# Fitting a nanobody to a GOLD domain-containing protein

A tyrosine sits on one strand of this GOLD domain-containing protein, offering a ring to pack against and a hydroxyl for hydrogen bonds. Around it lie phenylalanines, an isoleucine and polar side chains, together forming the site for a nanobody.

Target sequence: MKKIALFLVLVVTLFSCTTDNNDRENFNFDILPVESYILPESFKLGETYEIKLKYQRPTSCHIYQGLYYDKNLNTRTIAIQTATKANQVCTLELPPLSEVSFNFLVTATGSYIFKFYKGKDADDKNLFESVEIQVIP

Starting nanobody: DVQLVESGGGVVQPGGSLRLSCVASGYTFSLLFMGWYRQAPGKEREKVAHIFGQNIAEYADSAKGRFTISRDESKNTVYLQMNSLRPEDTAAYYCRAYTLNADKDYWGQGTLVTVSS

A model of the two together, with the target as the first chain:
């Protein structure tokens, strides 16, 4: 067996094993934690606030897909939705923190509870950081 | 409490098509992370496809190019369009839902797909 034939066979088999000739758009979905957030000390009834968030993309290939935003009574649960395309080559370097915001109109008295997703613990349970913000009439 | 009801299974010849439906209730539909799994006799349950948000689809290698997952917000329904069916696609197909605020998965009762001559 000639050395050239061995290298060609190895290269061909590696490409055949690692590539799909029928590529189509396929995605991996990732829910990312909120790294940090900016909230006012209190809300004023009837006012709108811009709530700014930061999050860490694990790779340069993660594309923002909007906020997970669950409204339940006075509680708001927030996480970052992202996707990666299959078969993308991503850089090894960690990208800079990404920023996103949403506008929040204060329509109820009492308080609001913001639950920010913080990832999973060692038991694969979802972790949250909760902040209660009072509403001043 | 999330409830999932699958339908659309049946018997089909190789090369045929089926469309599975999963109707969800008991939670805000847009916040459910939903997908399809299947379990052939004597095998472990395996992912077929997931759908997130409006257009983010994730497929197992066995489903790529043949199956399409989609959702209809107006009907609280997730679909699995299965084309070019093969005998190895024979399985019970289960709808799955998940949400961040619950520490469990929700499963339907399953719908049987049989691909045979």
């Amino acid at each position: 067996m000639k050395k050239i034939a061995l290298f060609l066979v190895l290269v061909v088999t590696l490409f055949s094993c690692t590539t799909d000739n029928n590529d189509r758009e396929n995605f991996n979905f990732d829910i990312l934690p909120v790294e940090s957030y900016i909230l006012p000390e209190s809300f004023k009834l009837g006012e709108t606030y811009e709530i700014k968030l930061k999050y860490q993309r694990p790779t340069s290939c993660h594309i923002y897909q909007g906020l997970y935003y669950d409204k339940n009574l006075n509680t708001r649960t927030i996480a970052i939705q992202t996707a990666t395309k299959a078969n993308q080559v991503c850089t090894l370097e960690l990208p800079p923190l990404s920023e996103v915001s949403f506008n929040f109109l204060v329509t109820a008295t009492g308080s609001y509870i913001f639950k920010f997703y913080k990832g999973k613990d060692a038991d694969d349970k979802n972790l949250f950081e909760s902040v209660e913000i009072q509403v001043i009439p | 409490d999330v409830q999932l009801v699958e339908s659309g299974g049946g018997v089909v010849q190789p090369g045929g098509s089926l469309r599975l439906s999963c109707v969800a209730s008991g939670y805000t539909f847009s916040l459910l992370f939903m997908g399809w799994y299947r379990q052939a006799p004597g095998k472990e349950r395996e992912k077929v496809a997931h759908i997130f948000g409006q257009n983010i689809a994730e497929y197992a290698d066995s489903a790529k190019g043949r199956f399409t997952i989609s959702r209809d917000e107006s009907k609280n329904t997730v679909y699995l369009q299965m084309n070019s069916l093969r005998p190895e696609d024979t399985a019970a197909y289960y709808c799955r839902a998940y949400t961040l605020n619950a520490d469990k998965d929700y499963w339907g009762q399953g719908t049987l797909v049989t691909v045979s001559s």

All structures and binding effects here were computed, and none was measured in a laboratory. Residues are numbered sequentially along each chain, without an antibody numbering scheme.

That tyrosine is the target's Y68. At the start, the nanobody's CDR1 and CDR3 loops met around it and the nearby D70, while CDR2 lay against target F27 and F29. Each variant was built on and compared with the best design so far, called the reference.

## Y27→F + F52→L + A57→R

Y27→F + F52→L + A57→R gave a poorer predicted binder. In CDR1, removing the hydroxyl of Y27 traded a hydrogen bond to target D70 for packing on N72. In CDR2, L52 still touched target F29, but R57 lost alanine's backbone hydrogen bond to target F27. The pose shifted, and no single edit can be blamed.

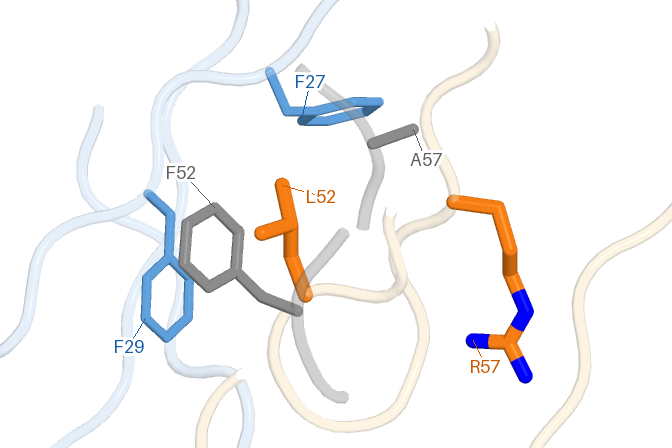
F52→L and A57→R near target F27 and F29, with old side chains gray, new ones orange and target residues blue. Here and below, any dashes link polar atoms that lie close in one sampled model; the text counts only contacts that most of the models share.

## A57→Q

Computed binding went down with A57→Q alone, and the nanobody could not be placed reliably. Alanine had bonded to target F27 through its backbone. Glutamine has the same backbone, so its longer side chain may have disturbed the way CDR2 lay.

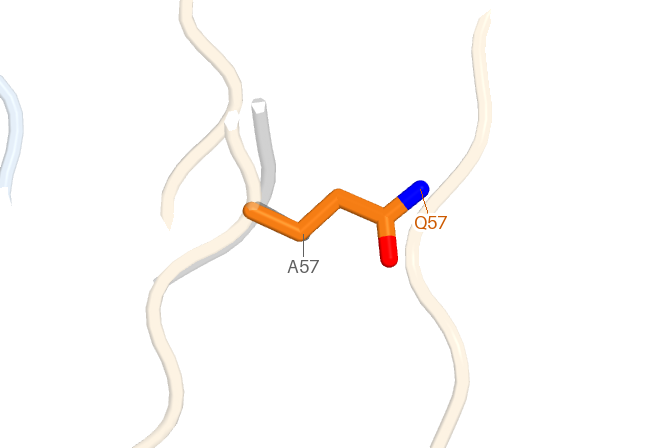
A57→Q laid onto the earlier pose, with no target residue close enough to draw.

## L100→V

L100→V was predicted to diminish binding sharply, leaving no trustworthy pose. This CDR3 leucine had nestled against target I31, Y68 and Y117 while its backbone bonded to N126. Valine is also hydrophobic, but probably too short to fill the space as well.

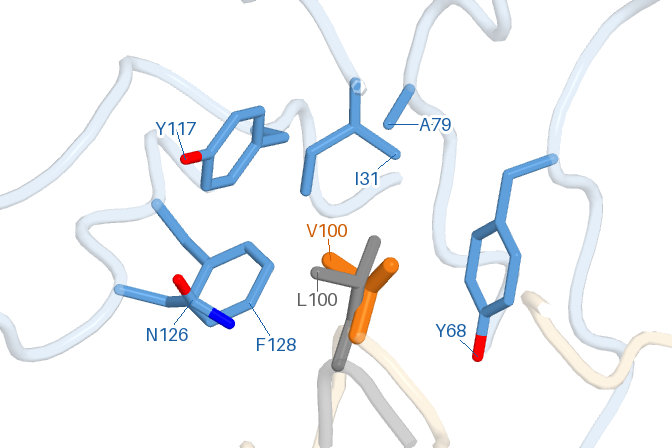
L100→V among target I31, Y68, A79, Y117, N126 and F128.

## L100→R

With L100→R, predicted affinity was far lower and the placement again uncertain. Arginine has ample reach, but it would bring a charge among the target's hydrophobic side chains, where giving up water is likely to be costly.

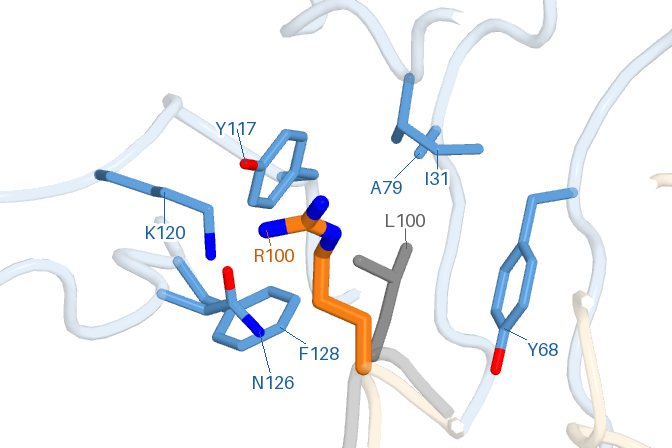
L100→R laid onto the earlier pose, near target I31, Y68, A79, Y117, K120, N126 and F128.

## F52→Y

F52→Y made a better predicted binder and became the reference. The ring packed on target F29 as before, so its own contacts do not explain the gain. CDR1 changed, however: Y27 let go of target D70, L31 left Y68 and D70, and S30 formed backbone hydrogen bonds to both. The added hydroxyl may have acted indirectly, through the seating of the loops.

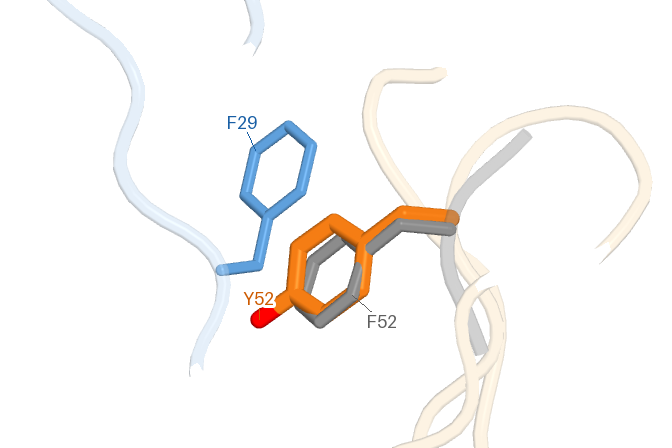
F52→Y beside target F29.

## S30→T

The S30→T variant ranked lower in predicted binding. Serine had packed on and bonded to target Y68 and D70, whereas threonine held no lasting contact. The pose moved, and binder L32 came away from target F29, I31 and Y68. Threonine keeps the hydroxyl, so its extra methyl was perhaps awkward in this version of the interface.

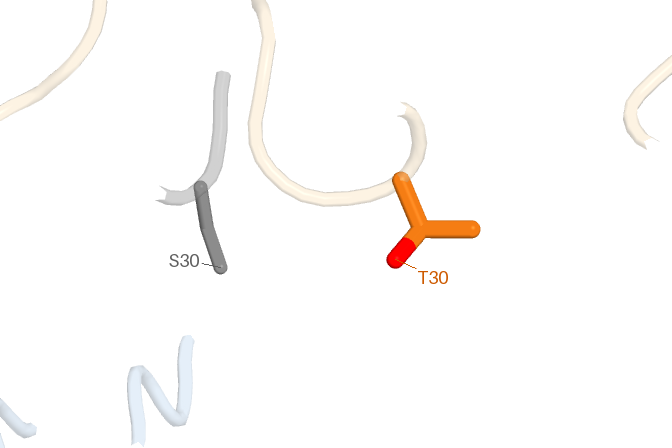
S30→T with the old binder laid onto the new pose and no target residue close enough to draw.

## Y52→L

Y52→L lowered computed binding. Leucine kept the contact with target F29 and added Q81, but the nanobody shifted and S30 lost its backbone bonds to target Y68 and D70. A flat ring may support that CDR1 arrangement better than a branched chain does.

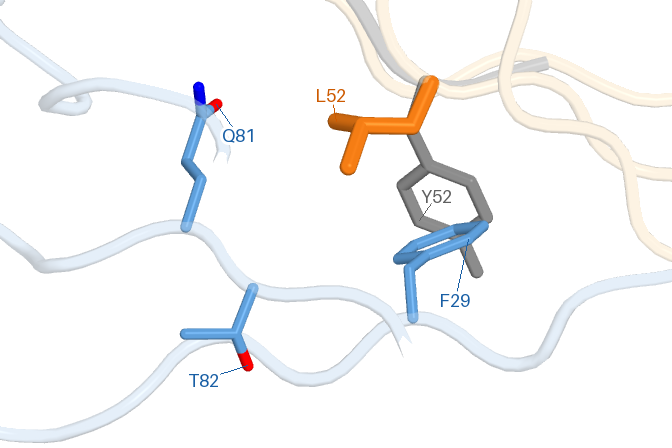
Y52→L near target F29, Q81 and T82.

## L32→M

L32→M produced a much poorer predicted binder. The CDR1 leucine had bridged target F29, I31 and Y68, while methionine found no stable partner. In the altered pose, binder F33 took over the packing on F29 and I31, and S30's backbone bonds disappeared. Hydrophobicity alone seems insufficient here, since the flexible methionine could not stand in for leucine.

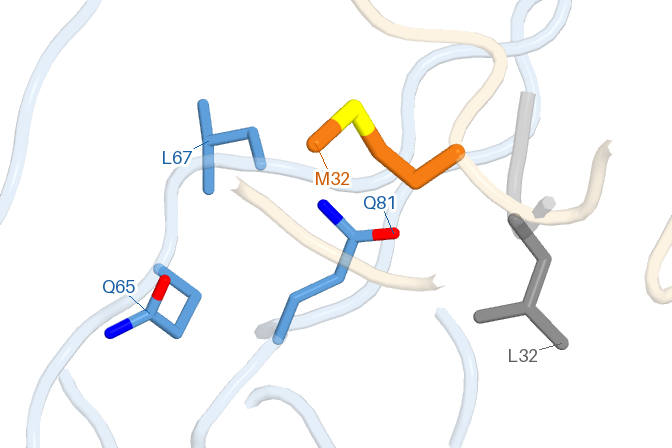
L32→M with the old binder laid onto the new pose, near target Q65, L67 and Q81.

## F29→Y + I56→F + N101→P

Predicted affinity was essentially unchanged by F29→Y + I56→F + N101→P, and the reference stayed. Binder Y29 reached target N72 as well as D70, and F56 added target F27 and F29 to its packing. In CDR3, proline gave up asparagine's hydrogen bonds to target D70, T77 and K115 and rested on Y68, D70 and T77. Binder D103 also gained a salt bridge to target K120. Gains and losses may have cancelled.

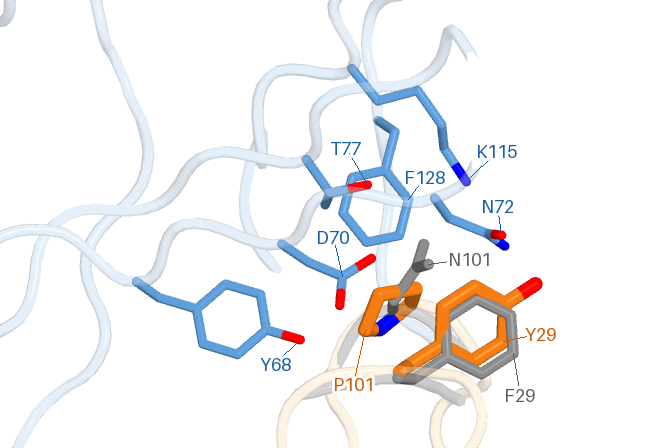
N101→P and F29→Y near target Y68, D70, N72, T77, K115 and F128.

## Y52→F + L100→F + N101→D

Computed binding fell steeply with Y52→F + L100→F + N101→D, and no dependable pose emerged. The first edit undid the earlier gain, the second put a bulky ring in leucine's place, and the third set a negative charge where asparagine had bonded to the acidic target D70. Any of them could have contributed.

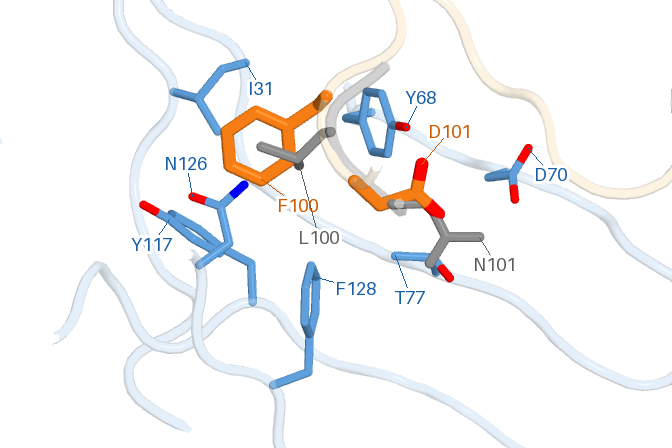
L100→F and N101→D near target I31, Y68, D70, T77, Y117, N126 and F128.

## L32→A

L32→A was predicted to diminish binding. Alanine only grazed target Y68, where leucine had also covered F29 and I31. As with methionine, the pose shifted, binder F33 moved in and S30 lost its hydrogen bonds. The larger methionine had fared worse still, suggesting that shape matters here beyond size.

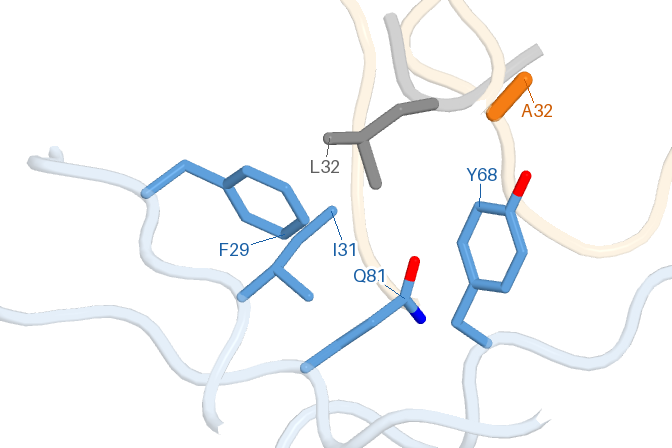
L32→A near target F29, I31, Y68 and Q81.

## D103→L

The D103→L variant ranked far lower in predicted binding and had no reliable placement. This CDR3 aspartate had packed on target N126 and hydrogen-bonded to its backbone. Leucine's side chain cannot form that bond and probably suits this polar stretch, beside target D124 and K125, poorly.

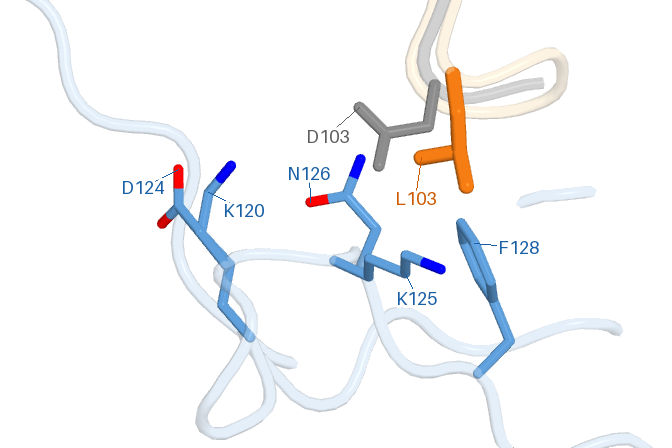
D103→L near target K120, D124, K125, N126 and F128.

## L100→V on the Y52 reference

Predicted affinity was lower with L100→V on this reference too, though the drop was less severe. This time a pose held. Valine kept target I31, Y68 and the backbone bond to N126, and touched F128, but no longer reached Y117. That fits the idea that leucine's extra length is useful.

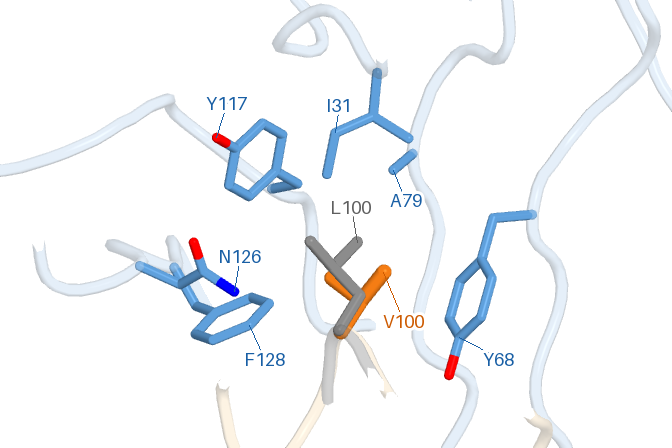
L100→V with target I31, Y68, A79, Y117, N126 and F128.

## Y59→H

Y59→H was a poorer predicted binder. The CDR2 tyrosine had packed on target N26 and bonded to it through the backbone, while the smaller histidine hardly met it. Farther away, S30 lost a hydrogen bond to target D70 and D103 left N126, hinting that this edge contact steadied other loops.

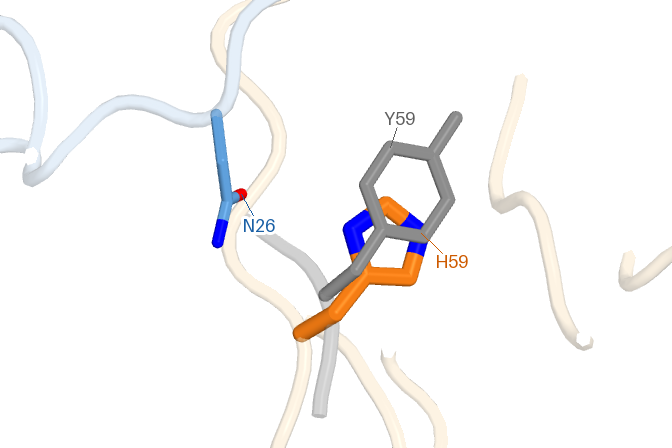
Y59→H beside target N26.

## Y52→I

Computed binding dropped a long way with Y52→I, and the pose became uncertain. Like leucine, isoleucine offers no ring to target F29. It also branches next to the backbone, which may explain why it fared worse.

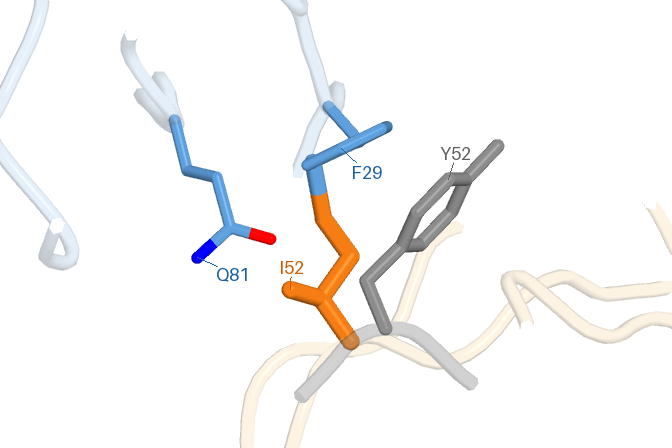
Y52→I near target F29 and Q81.

## F29→I + Y52→Q + D103→L

F29→I + Y52→Q + D103→L ranked far lower in predicted binding, without a credible pose. The variant removed the rings that had rested on target D70 and F29, along with the aspartate bonded to N126. D103→L had caused a large drop alone, so this says little about the other edits.

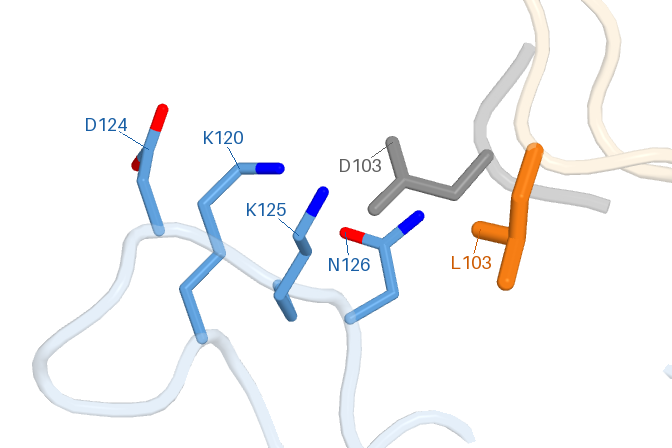
D103→L laid onto the earlier pose, near target K120, D124, K125 and N126.

## S30→T + E58→D + N101→P

S30→T + E58→D + N101→P was predicted to boost binding, and all three edits entered the reference. T30 kept serine's contacts with target Y68 and D70 and added a hydrogen bond to the backbone of Y69. In CDR2, the shorter D58 gave up target N28 and a bond to the backbone of F29, only brushing F27. P101 again traded hydrogen bonds for packing on target Y68, D70 and T77, while L100 exchanged I31 for F128.

Threonine alone had lowered predicted binding, and proline had appeared in a neutral variant. Proline may have stiffened CDR3 in a way that accommodated threonine, but the credit belongs to the combination.

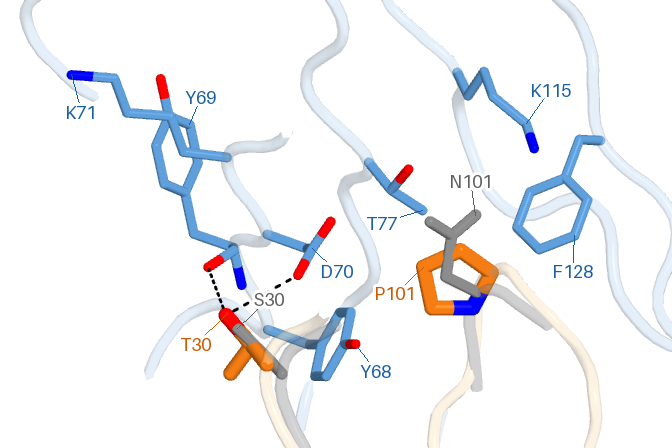
S30→T and N101→P near target Y68, Y69, D70, K71, T77, K115 and F128.

## Y98→F

With Y98→F, predicted affinity was much lower and no pose could be trusted. The edit removed only a hydroxyl from CDR3. Tyrosine had hydrogen-bonded to target N126, so that bond was probably an important anchor.

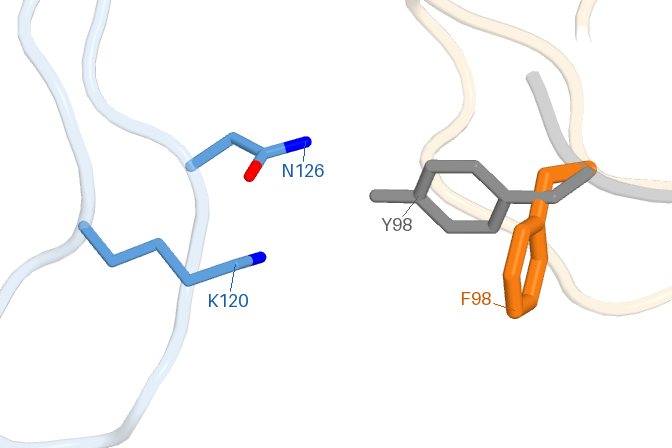
Y98→F laid onto the earlier pose, near target K120 and N126.

## The resulting design

The best design carried S30→T + F52→Y + E58→D + N101→P. It was a far better predicted binder than the start, although its modelled interface was only moderately confident.

Final nanobody: DVQLVESGGGVVQPGGSLRLSCVASGYTFTLLFMGWYRQAPGKEREKVAHIYGQNIADYADSAKGRFTISRDESKNTVYLQMNSLRPEDTAAYYCRAYTLPADKDYWGQGTLVTVSS

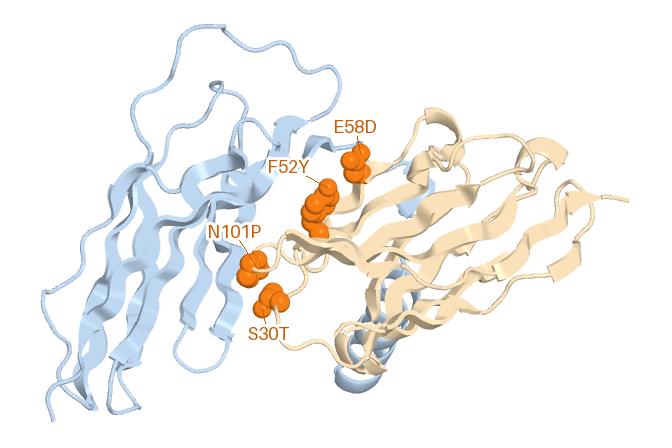
The whole final complex, with the target pale blue, the binder pale orange and side chains that differ from the start as orange spheres.

## What this target wants

The predictions favor hydrophobic side chains of the right shape around target Y68. Leucine was preferred at binder position 32, against target F29, I31 and Y68, and at 100, against Y68, Y117 and F128. At binder position 52, tyrosine did best against target F29, with I56 packing nearby.

Around this core, they favor polar anchors: binder Y98 and D103 on target N126, and a small hydroxyl-bearing residue at 30 whose backbone bonds to target Y68 and D70. Threonine there was favored only alongside D58 and P101. Alanine at 57 and tyrosine at 59 were worth keeping where tested.

The predictions argue against methionine or alanine at binder position 32, valine or arginine at 100, aliphatic side chains at 52, and removing the hydrogen-bonding groups at 98 or 103. Even conservative edits could move the whole nanobody, so each is best judged by its effect on the other loops as well as its own contacts.